# Fitting a helical minibinder to shikimate kinase

A protein surface that mixes aromatic and charged side chains poses a chemical problem for a binder, which has to cover the oily groups while leaving the charges access to water or to a partner. The site studied here, a largely helical face of shikimate kinase from Bacteroidota, was such a surface. All structures and binding outcomes below came from computational prediction, and none was measured in an experiment.

Target sequence: MKIVLMGYMGSGKTAMGKYLNRMLGLKTIDLDKYIEHIEEMSVSEIFRRYGEGGFREMECFHLRQIMADEDNFVLSLGGGTPCFKGNMDFLKGKCTSVYLSASPLVLAERLACSSTKRPLLKGKTGDQLLEYVRQSLSQRERYYKMADFELSVETLSIDESGEALVRLIKENGIA

Starting minibinder, 77 residues: MDERELEEFVRARAKASGFTGEEAEAILEVLKNEALREAFVDMLEDFKENGRENDPESQKLLDHLFEKLIKRAERKQ

In silico complex, binder last:
């Protein structure tokens, strides 16, 4: 079973991965953390050394390595991974992809309350954060909607969203 | 780019970057995986289409990826 989660920052991909690990025994892989571990440097340092394009090429290679070498996982993509050349086409027929969706308002609220520091959001609060999220999501969502399934997390808790995803997996005969 | 062209490119580029012949063959062994080969070839063609095949950032990335592919071959041993 290969489950791939995508969505904007604040959509709950990490928490969903933990839920699926508990309920289905799937190992959790975060693509960007996996890259940081293998490269022994942060995403910020990779951007500085090789550019954003270089980081996206690394995401492309490591996504393919994971799909070739691993099984029984839930993989969380970086927010920009689905938007990079051919990644969504590559995933087609090789996994079950799920877009965790929410409105820009809900995403901005979750990000404003998050203890996680994100460089792209530094200094943005209130309406500035909302407008940044709205604009950024509008550029990415068409790629996220290429996923096999969309699950709204707009009004659901993590547990409710996880239960909905497990039900979706069972109802579609995903093994 | 066909399989023969890829082999010629990898051997020539690895030699130019100071990698050994054994290291070049290790890279090619990893690239027998169709998905990894396709990603590598697509990257090279993107560099050519955008006139970036000789810029320093692209060259640094290529050398870095060669190092990672060699390490992958070593771990699969």
């Amino acid at each position: 079973m290969k489950i791939v989660l995508m969505g904007y920052m604040g959509s709950g991909k990490t928490a969903m991965g933990k839920y699926l690990n508990r309920m289905l025994g799937l190992k959790t892989i975060d693509l960007d953390k996996y890259i940081e571990h293998i490269e022994e440097m942060s995403v910020s340092e990779i951007f500085r050394r090789y550019g954003e394009g270089g980081f996206r090429e690394m995401e492309c290679f490591h996504l393919r390595q994971i799909m070739a070498d691993e099984d029984n996982f839930v993989l969380s993509l970086g927010g920009g991974t689905p938007c990079f050349k051919g990644n969504m086409d590559f995933l087609k027929g090789k996994c079950t992809s799920v877009y965790l969706s929410a409105s820009p308002l809900v995403l901005a609220e979750r990000l404003a309350c998050s203890s996680t520091k994100r460089p792209l959001l530094k200094g943005k609060t209130g309406d500035q954060l909302l407008e940044y999220v709205r604009q950024s999501l509008s550029q990415r969502e068409r790629y996220y909607k290429m996923a096999d399934f969309e699950l709204s997390v707009e009004t659901l808790s993590i547990d409710e969203s996880g239960e909905a995803l497990v039900r979706l997996i069972k109802e579609n005969g995903i093994a | 780019m066909d399989e023969r062209e890829l082999e010629e490119f990898v051997r020539a580029r690895a030699k130019a970057s100071g990698f050994t012949g054994e290291e070049a063959e290790a890279i090619l062994e990893v690239l027998k995986n169709e998905a990894l080969r396709e990603a590598f070839v697509d990257m090279l063609e993107d560099f050519k289409e955008n006139g970036r095949e000789n810029d320093p950032e692209s060259q640094k990335l290529l050398d870095h990826l060669f190092e990672k592919l060699i390490k992958r071959a070593e771990r699969k041993q």

The binder met the target with its third and fourth helices. Each variant was made from the incumbent, the best design up to that point, and compared with it.

## 1. A39->G/M43->L

With A39->G/M43->L in helix 3, predicted binding was weaker. Binder A39 had rested against target F61 and R64, and M43 against target E57, but the variant could not be placed reliably on the kinase. Glycine removes a methyl group and tends to loosen a helix, while leucine is shorter and less adaptable than methionine. Either substitution could have been responsible, and neither was kept.

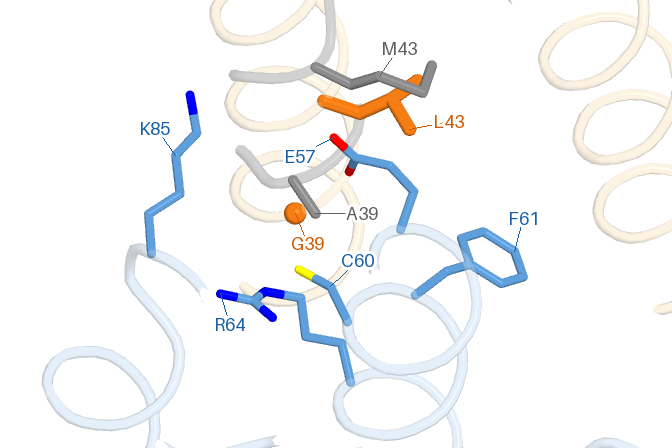
A39->G/M43->L near target E57, F61 and R64, with old side chains in gray, new ones in orange and target residues in blue. Each close-up shows one of several predicted models, with close polar atoms joined by dashes; the text follows the consensus of the predictions, so the two can differ.

## 2. E57->Y

The helix 4 substitution E57->Y left predicted binding about the same. The binder's glutamate had touched target Y50, and the larger tyrosine reached R49 as well, while binder A39 lost contact with target R64. An aromatic ring here brought no net benefit, so the starting design remained the incumbent.

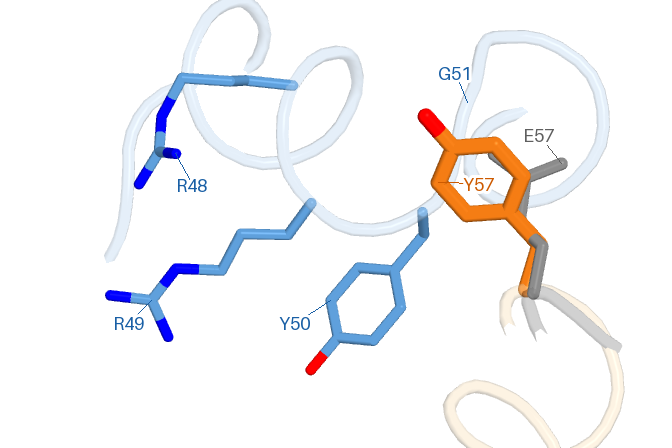
Binder E57->Y beside target R49 and Y50.

## 3. L65->I

The variant carrying L65->I in helix 4 was predicted to bind far better, and it became the incumbent. Both side chains lay against target F61, so the contacts alone did not explain the gain. Isoleucine has the same atoms as leucine but branches closer to the backbone, and that shape may have fitted the aromatic ring or the binder's own core more snugly.

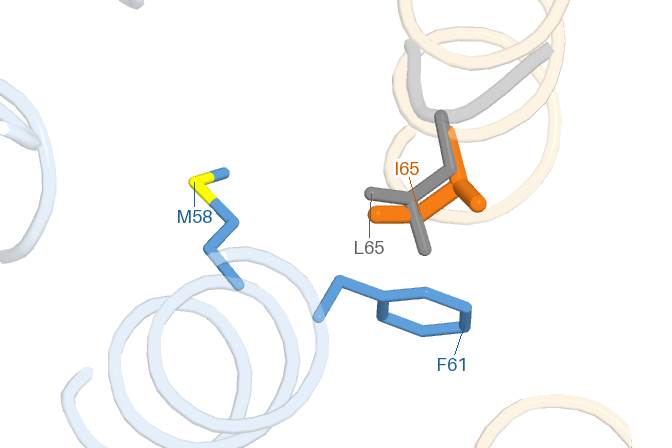
L65->I beside target M58 and F61.

## 4. L36->R/F40->I

Predicted binding was far weaker after L36->R/F40->I in helix 3. Binder L36 had leaned on target Q65 and F40 on target F61, whereas the variant had no dependable binding geometry. Arginine may have been repelled by nearby target R64, or isoleucine may have been unable to replace the contact between two aromatic rings. The pair was discarded without its effects being separated.

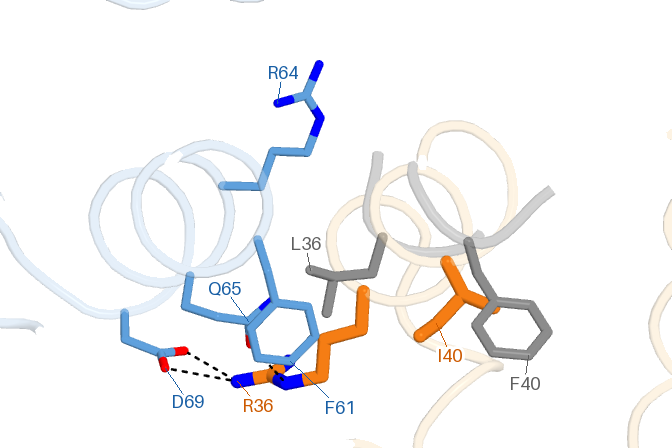
L36->R/F40->I near target F61, R64 and Q65.

## 5. L61->Q

L61->Q in helix 4 gave a variant predicted to bind far worse. The incumbent's leucine sat among target Y50, G54, E57 and M58, and with glutamine the model found no convincing complex. Glutamine is similar in size, but its amide needs hydrogen bonds, which this largely nonpolar patch probably could not supply. Leucine stayed.

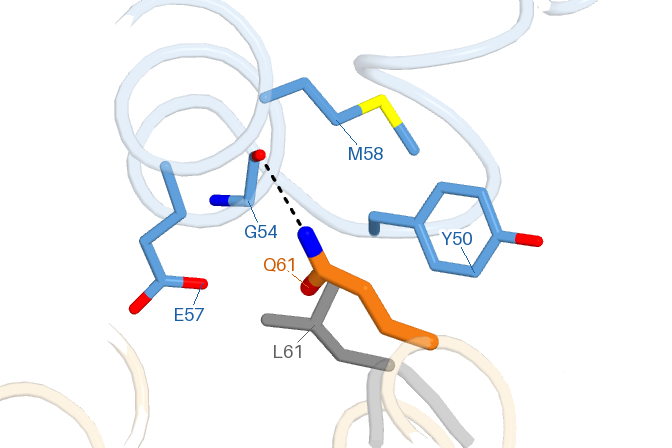
L61->Q among target Y50, G54, E57 and M58.

## 6. L61->A

L61->A, at the same position, made predicted binding far weaker. The leucine's contacts around target G54 and M58 again gave way to an uncertain placement. Alanine is nonpolar and favors helices, but it was probably too short to fill the space above a glycine. Together, the two replacements suggested a need for both bulk and hydrophobicity, and the incumbent stood.

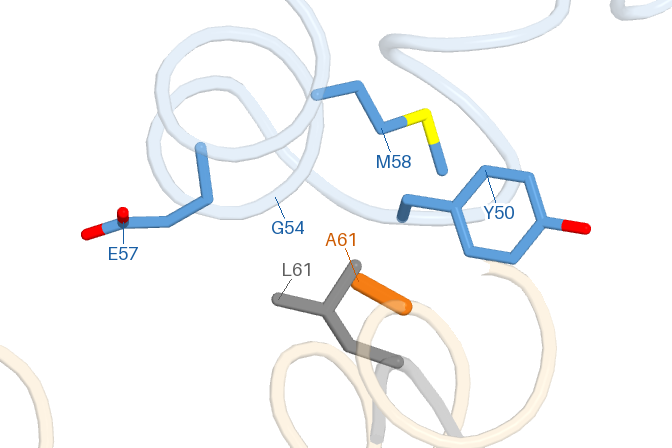
L61->A among target Y50, G54, E57 and M58.

## 7. D42->S

Predicted binding was stronger with D42->S in helix 3, and the substitution was carried forward. The aspartate had no consistent partner on the target, whereas serine hydrogen-bonded to K85 in a target loop. Binder L69 also came into contact with target F61. A small hydroxyl can accept a hydrogen bond from lysine at less cost in lost hydration than a carboxylate, which may have helped in this particular sequence.

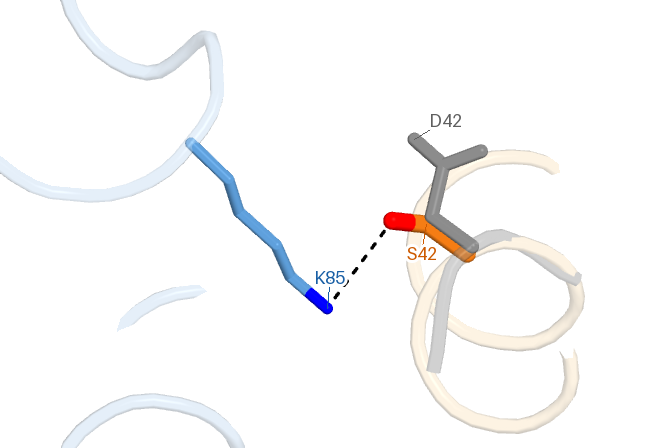
D42->S beside target K85.

## 8. A35->D/E57->V

The combination A35->D/E57->V was predicted to bind better and became the incumbent. In helix 3, D35 preserved alanine's contacts with target R64 and F90 and added a salt bridge to target K94. In helix 4, valine settled against target Y50, where glutamate had only grazed Y50 and G51. Binder A39 regained contact with target R64, while binder K68 lost its close packing with target E39 but retained the salt bridge.

An acid near basic residues and a nonpolar group on a ring were both plausible contributors, but neither could be credited alone.

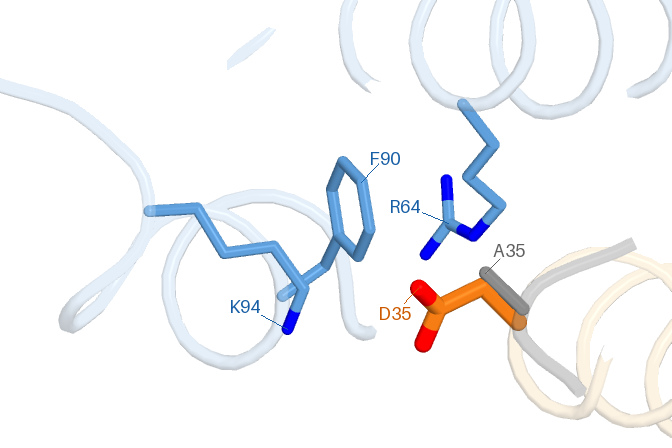
A35->D near target R64, F90 and K94.

## 9. K68->L/R72->Q

K68->L/R72->Q in helix 4 made no appreciable difference to predicted binding. Binder K68 had hydrogen-bonded to the backbone of target I38 and paired with E39, while leucine touched target H62 instead. Glutamine at 72 stayed against target Q65 but lacked arginine's hydrogen bond to it and salt bridge to D69. Binder L36 shifted from target Q65 to F61, and I65 reached target M58. New nonpolar contacts may have offset the lost polar ones, and the pair was not adopted.

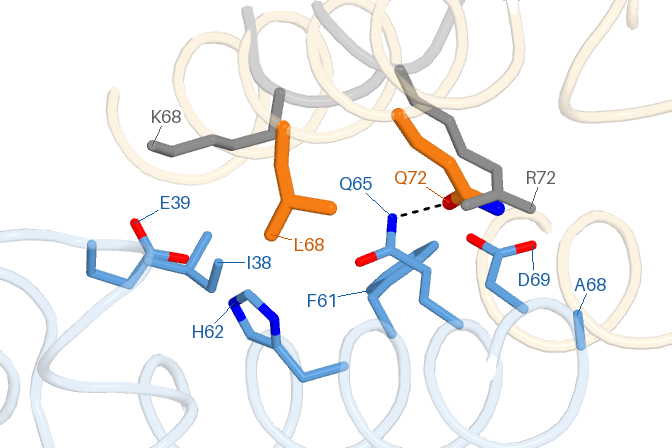
K68->L/R72->Q near target I38, E39, H62, Q65 and D69.

## 10. K15->A

With K15->A in helix 1, predicted binding was essentially unchanged. Neither residue made a lasting contact with the kinase, consistent with a position away from the interface. The incumbent kept its lysine.

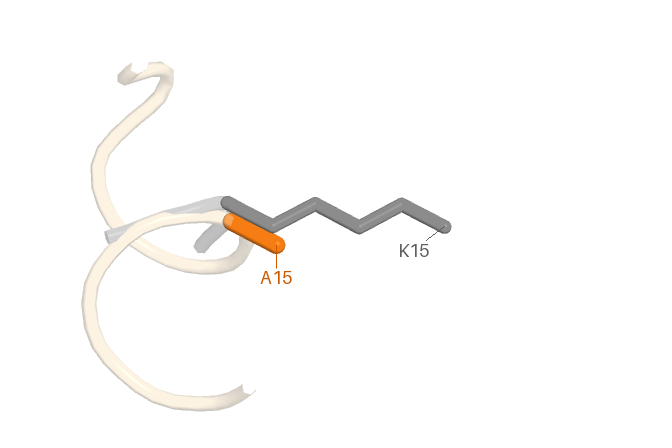
K15->A, with no target residue close enough to be drawn.

## 11. S58->T

The S58->T variant was predicted to bind about as well as the incumbent and was set aside. Neither side chain at this helix 4 position engaged the target steadily. Elsewhere, binder K68 regained packing with target E39, binder K60 and R72 lost their respective hydrogen bonds to the target's R49 backbone and Q65, and binder L69 left target F61. These shifts apparently were minor or balanced one another.

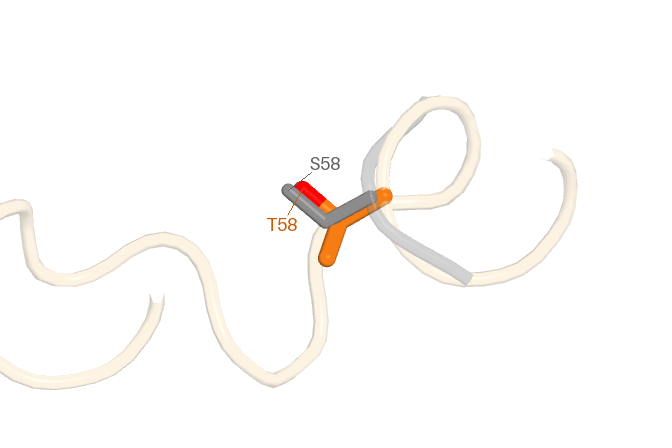
S58->T, with no target residue near enough to appear.

## 12. R72->K

R72->K in helix 4 weakened predicted binding, so arginine stayed. Lysine preserved the salt bridge to target D69 and the contact with Q65, but not the hydrogen bond to Q65. Binder D35 also lost its bridge to target K94, A39 parted from target R64 and L69 from target F61, although K68 gained packing with target E39.

Positive charge alone was evidently insufficient. Arginine's longer reach may have helped seat the binder, but its hydrogen bond was not indispensable, since glutamine had been tolerated without it alongside K68->L.

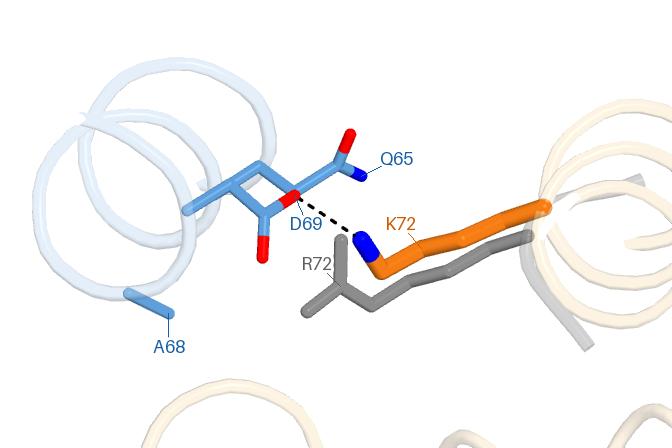
R72->K beside target Q65, A68 and D69.

## 13. L36->I

Predicted binding held level with L36->I in helix 3, which was not retained. Isoleucine maintained leucine's contact with target Q65 and added one with F61, while the salt bridge from binder D35 to target K94 disappeared. Either the gain and loss cancelled, or neither mattered much.

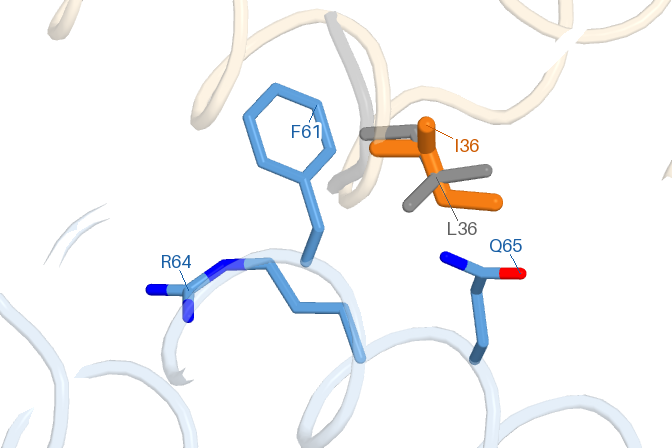
L36->I near target F61, R64 and Q65.

## 14. S42->D

S42->D restored the original helix 3 residue and left predicted binding about the same. Serine had hydrogen-bonded to target K85 through both its side chain and its backbone, whereas aspartate only brushed it, and binder L69 lost contact with target F61. Serine's earlier advantage thus did not reappear once A35->D/E57->V was present, and the contacts did not show why. Its value may have depended on the rest of the sequence. The incumbent kept S42.

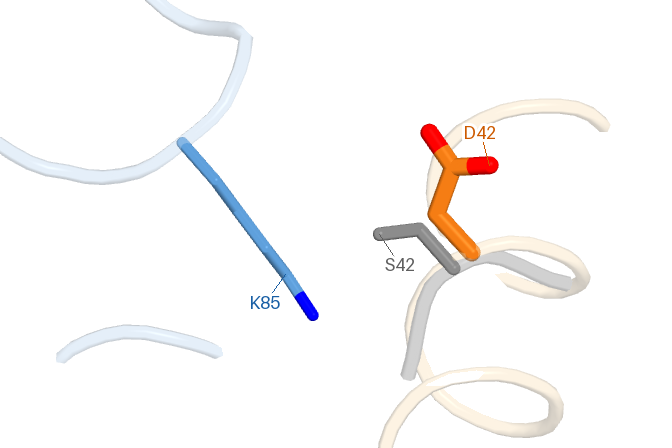
S42->D beside target K85.

## 15. K76->M

K76->M, at the end of helix 4, had little effect on predicted binding and was not kept. Lysine had formed a salt bridge with target D69, while methionine found no stable partner, and binder L69 again left target F61. The bridge was perhaps dispensable because it lay near the chain's end and binder R72 already paired with D69.

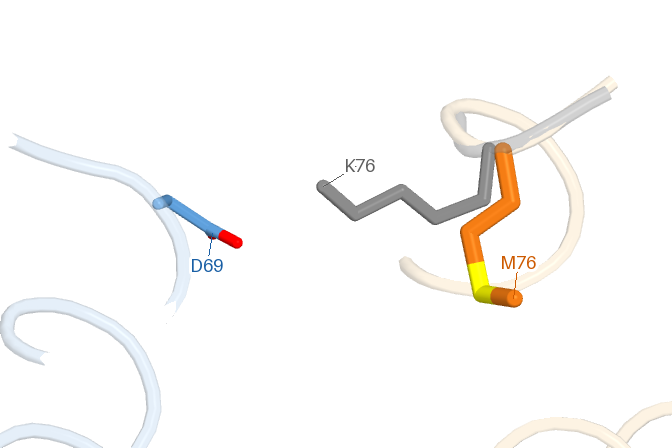
K76->M near target D69.

## The resulting design and what the target wanted

The best design was variant 8, which carried A35->D/D42->S/E57->V/L65->I. It was predicted to bind far better than the start, with a confidently modelled interface.

Final sequence: MDERELEEFVRARAKASGFTGEEAEAILEVLKNEDLREAFVSMLEDFKENGRENDPVSQKLLDHIFEKLIKRAERKQ

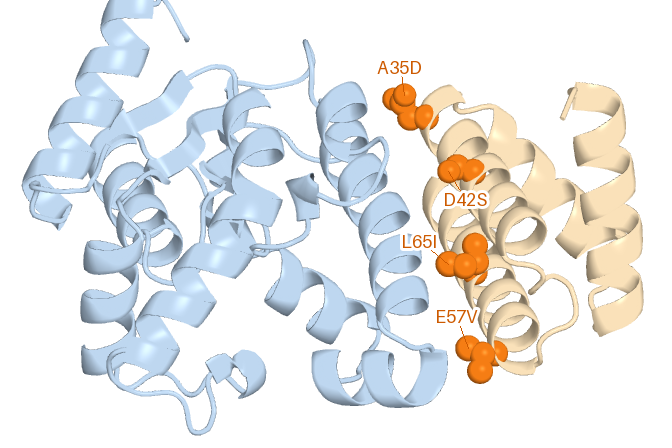
The whole final complex, with the target in pale blue, the binder in pale orange and side chains that differ from the start as orange spheres.

The predictions favored a closely fitted hydrophobic center. That meant leucine at binder position 61, against target Y50, G54, E57 and M58, and isoleucine rather than leucine at 65, against target F61. Binder A39, F40 and M43 surrounded the same ring, with leucine or isoleucine nearby at 36. Binder K60 and H64 supplied hydrogen bonds around target R49, Y50 and E39, but were never varied.

At the rim, the predictions favored binder D35 and V57 as a pair, facing the target's basic residues and Y50 respectively, and arginine over lysine at 72. Serine at 42 helped in one background only, while the charge at 76, or those at 68 and 72 together, could be given up at little predicted cost. The changes to avoid were a polar or small side chain at binder position 61 and the pairs L36->R/F40->I and A39->G/M43->L, all of which altered residues in the hydrophobic center.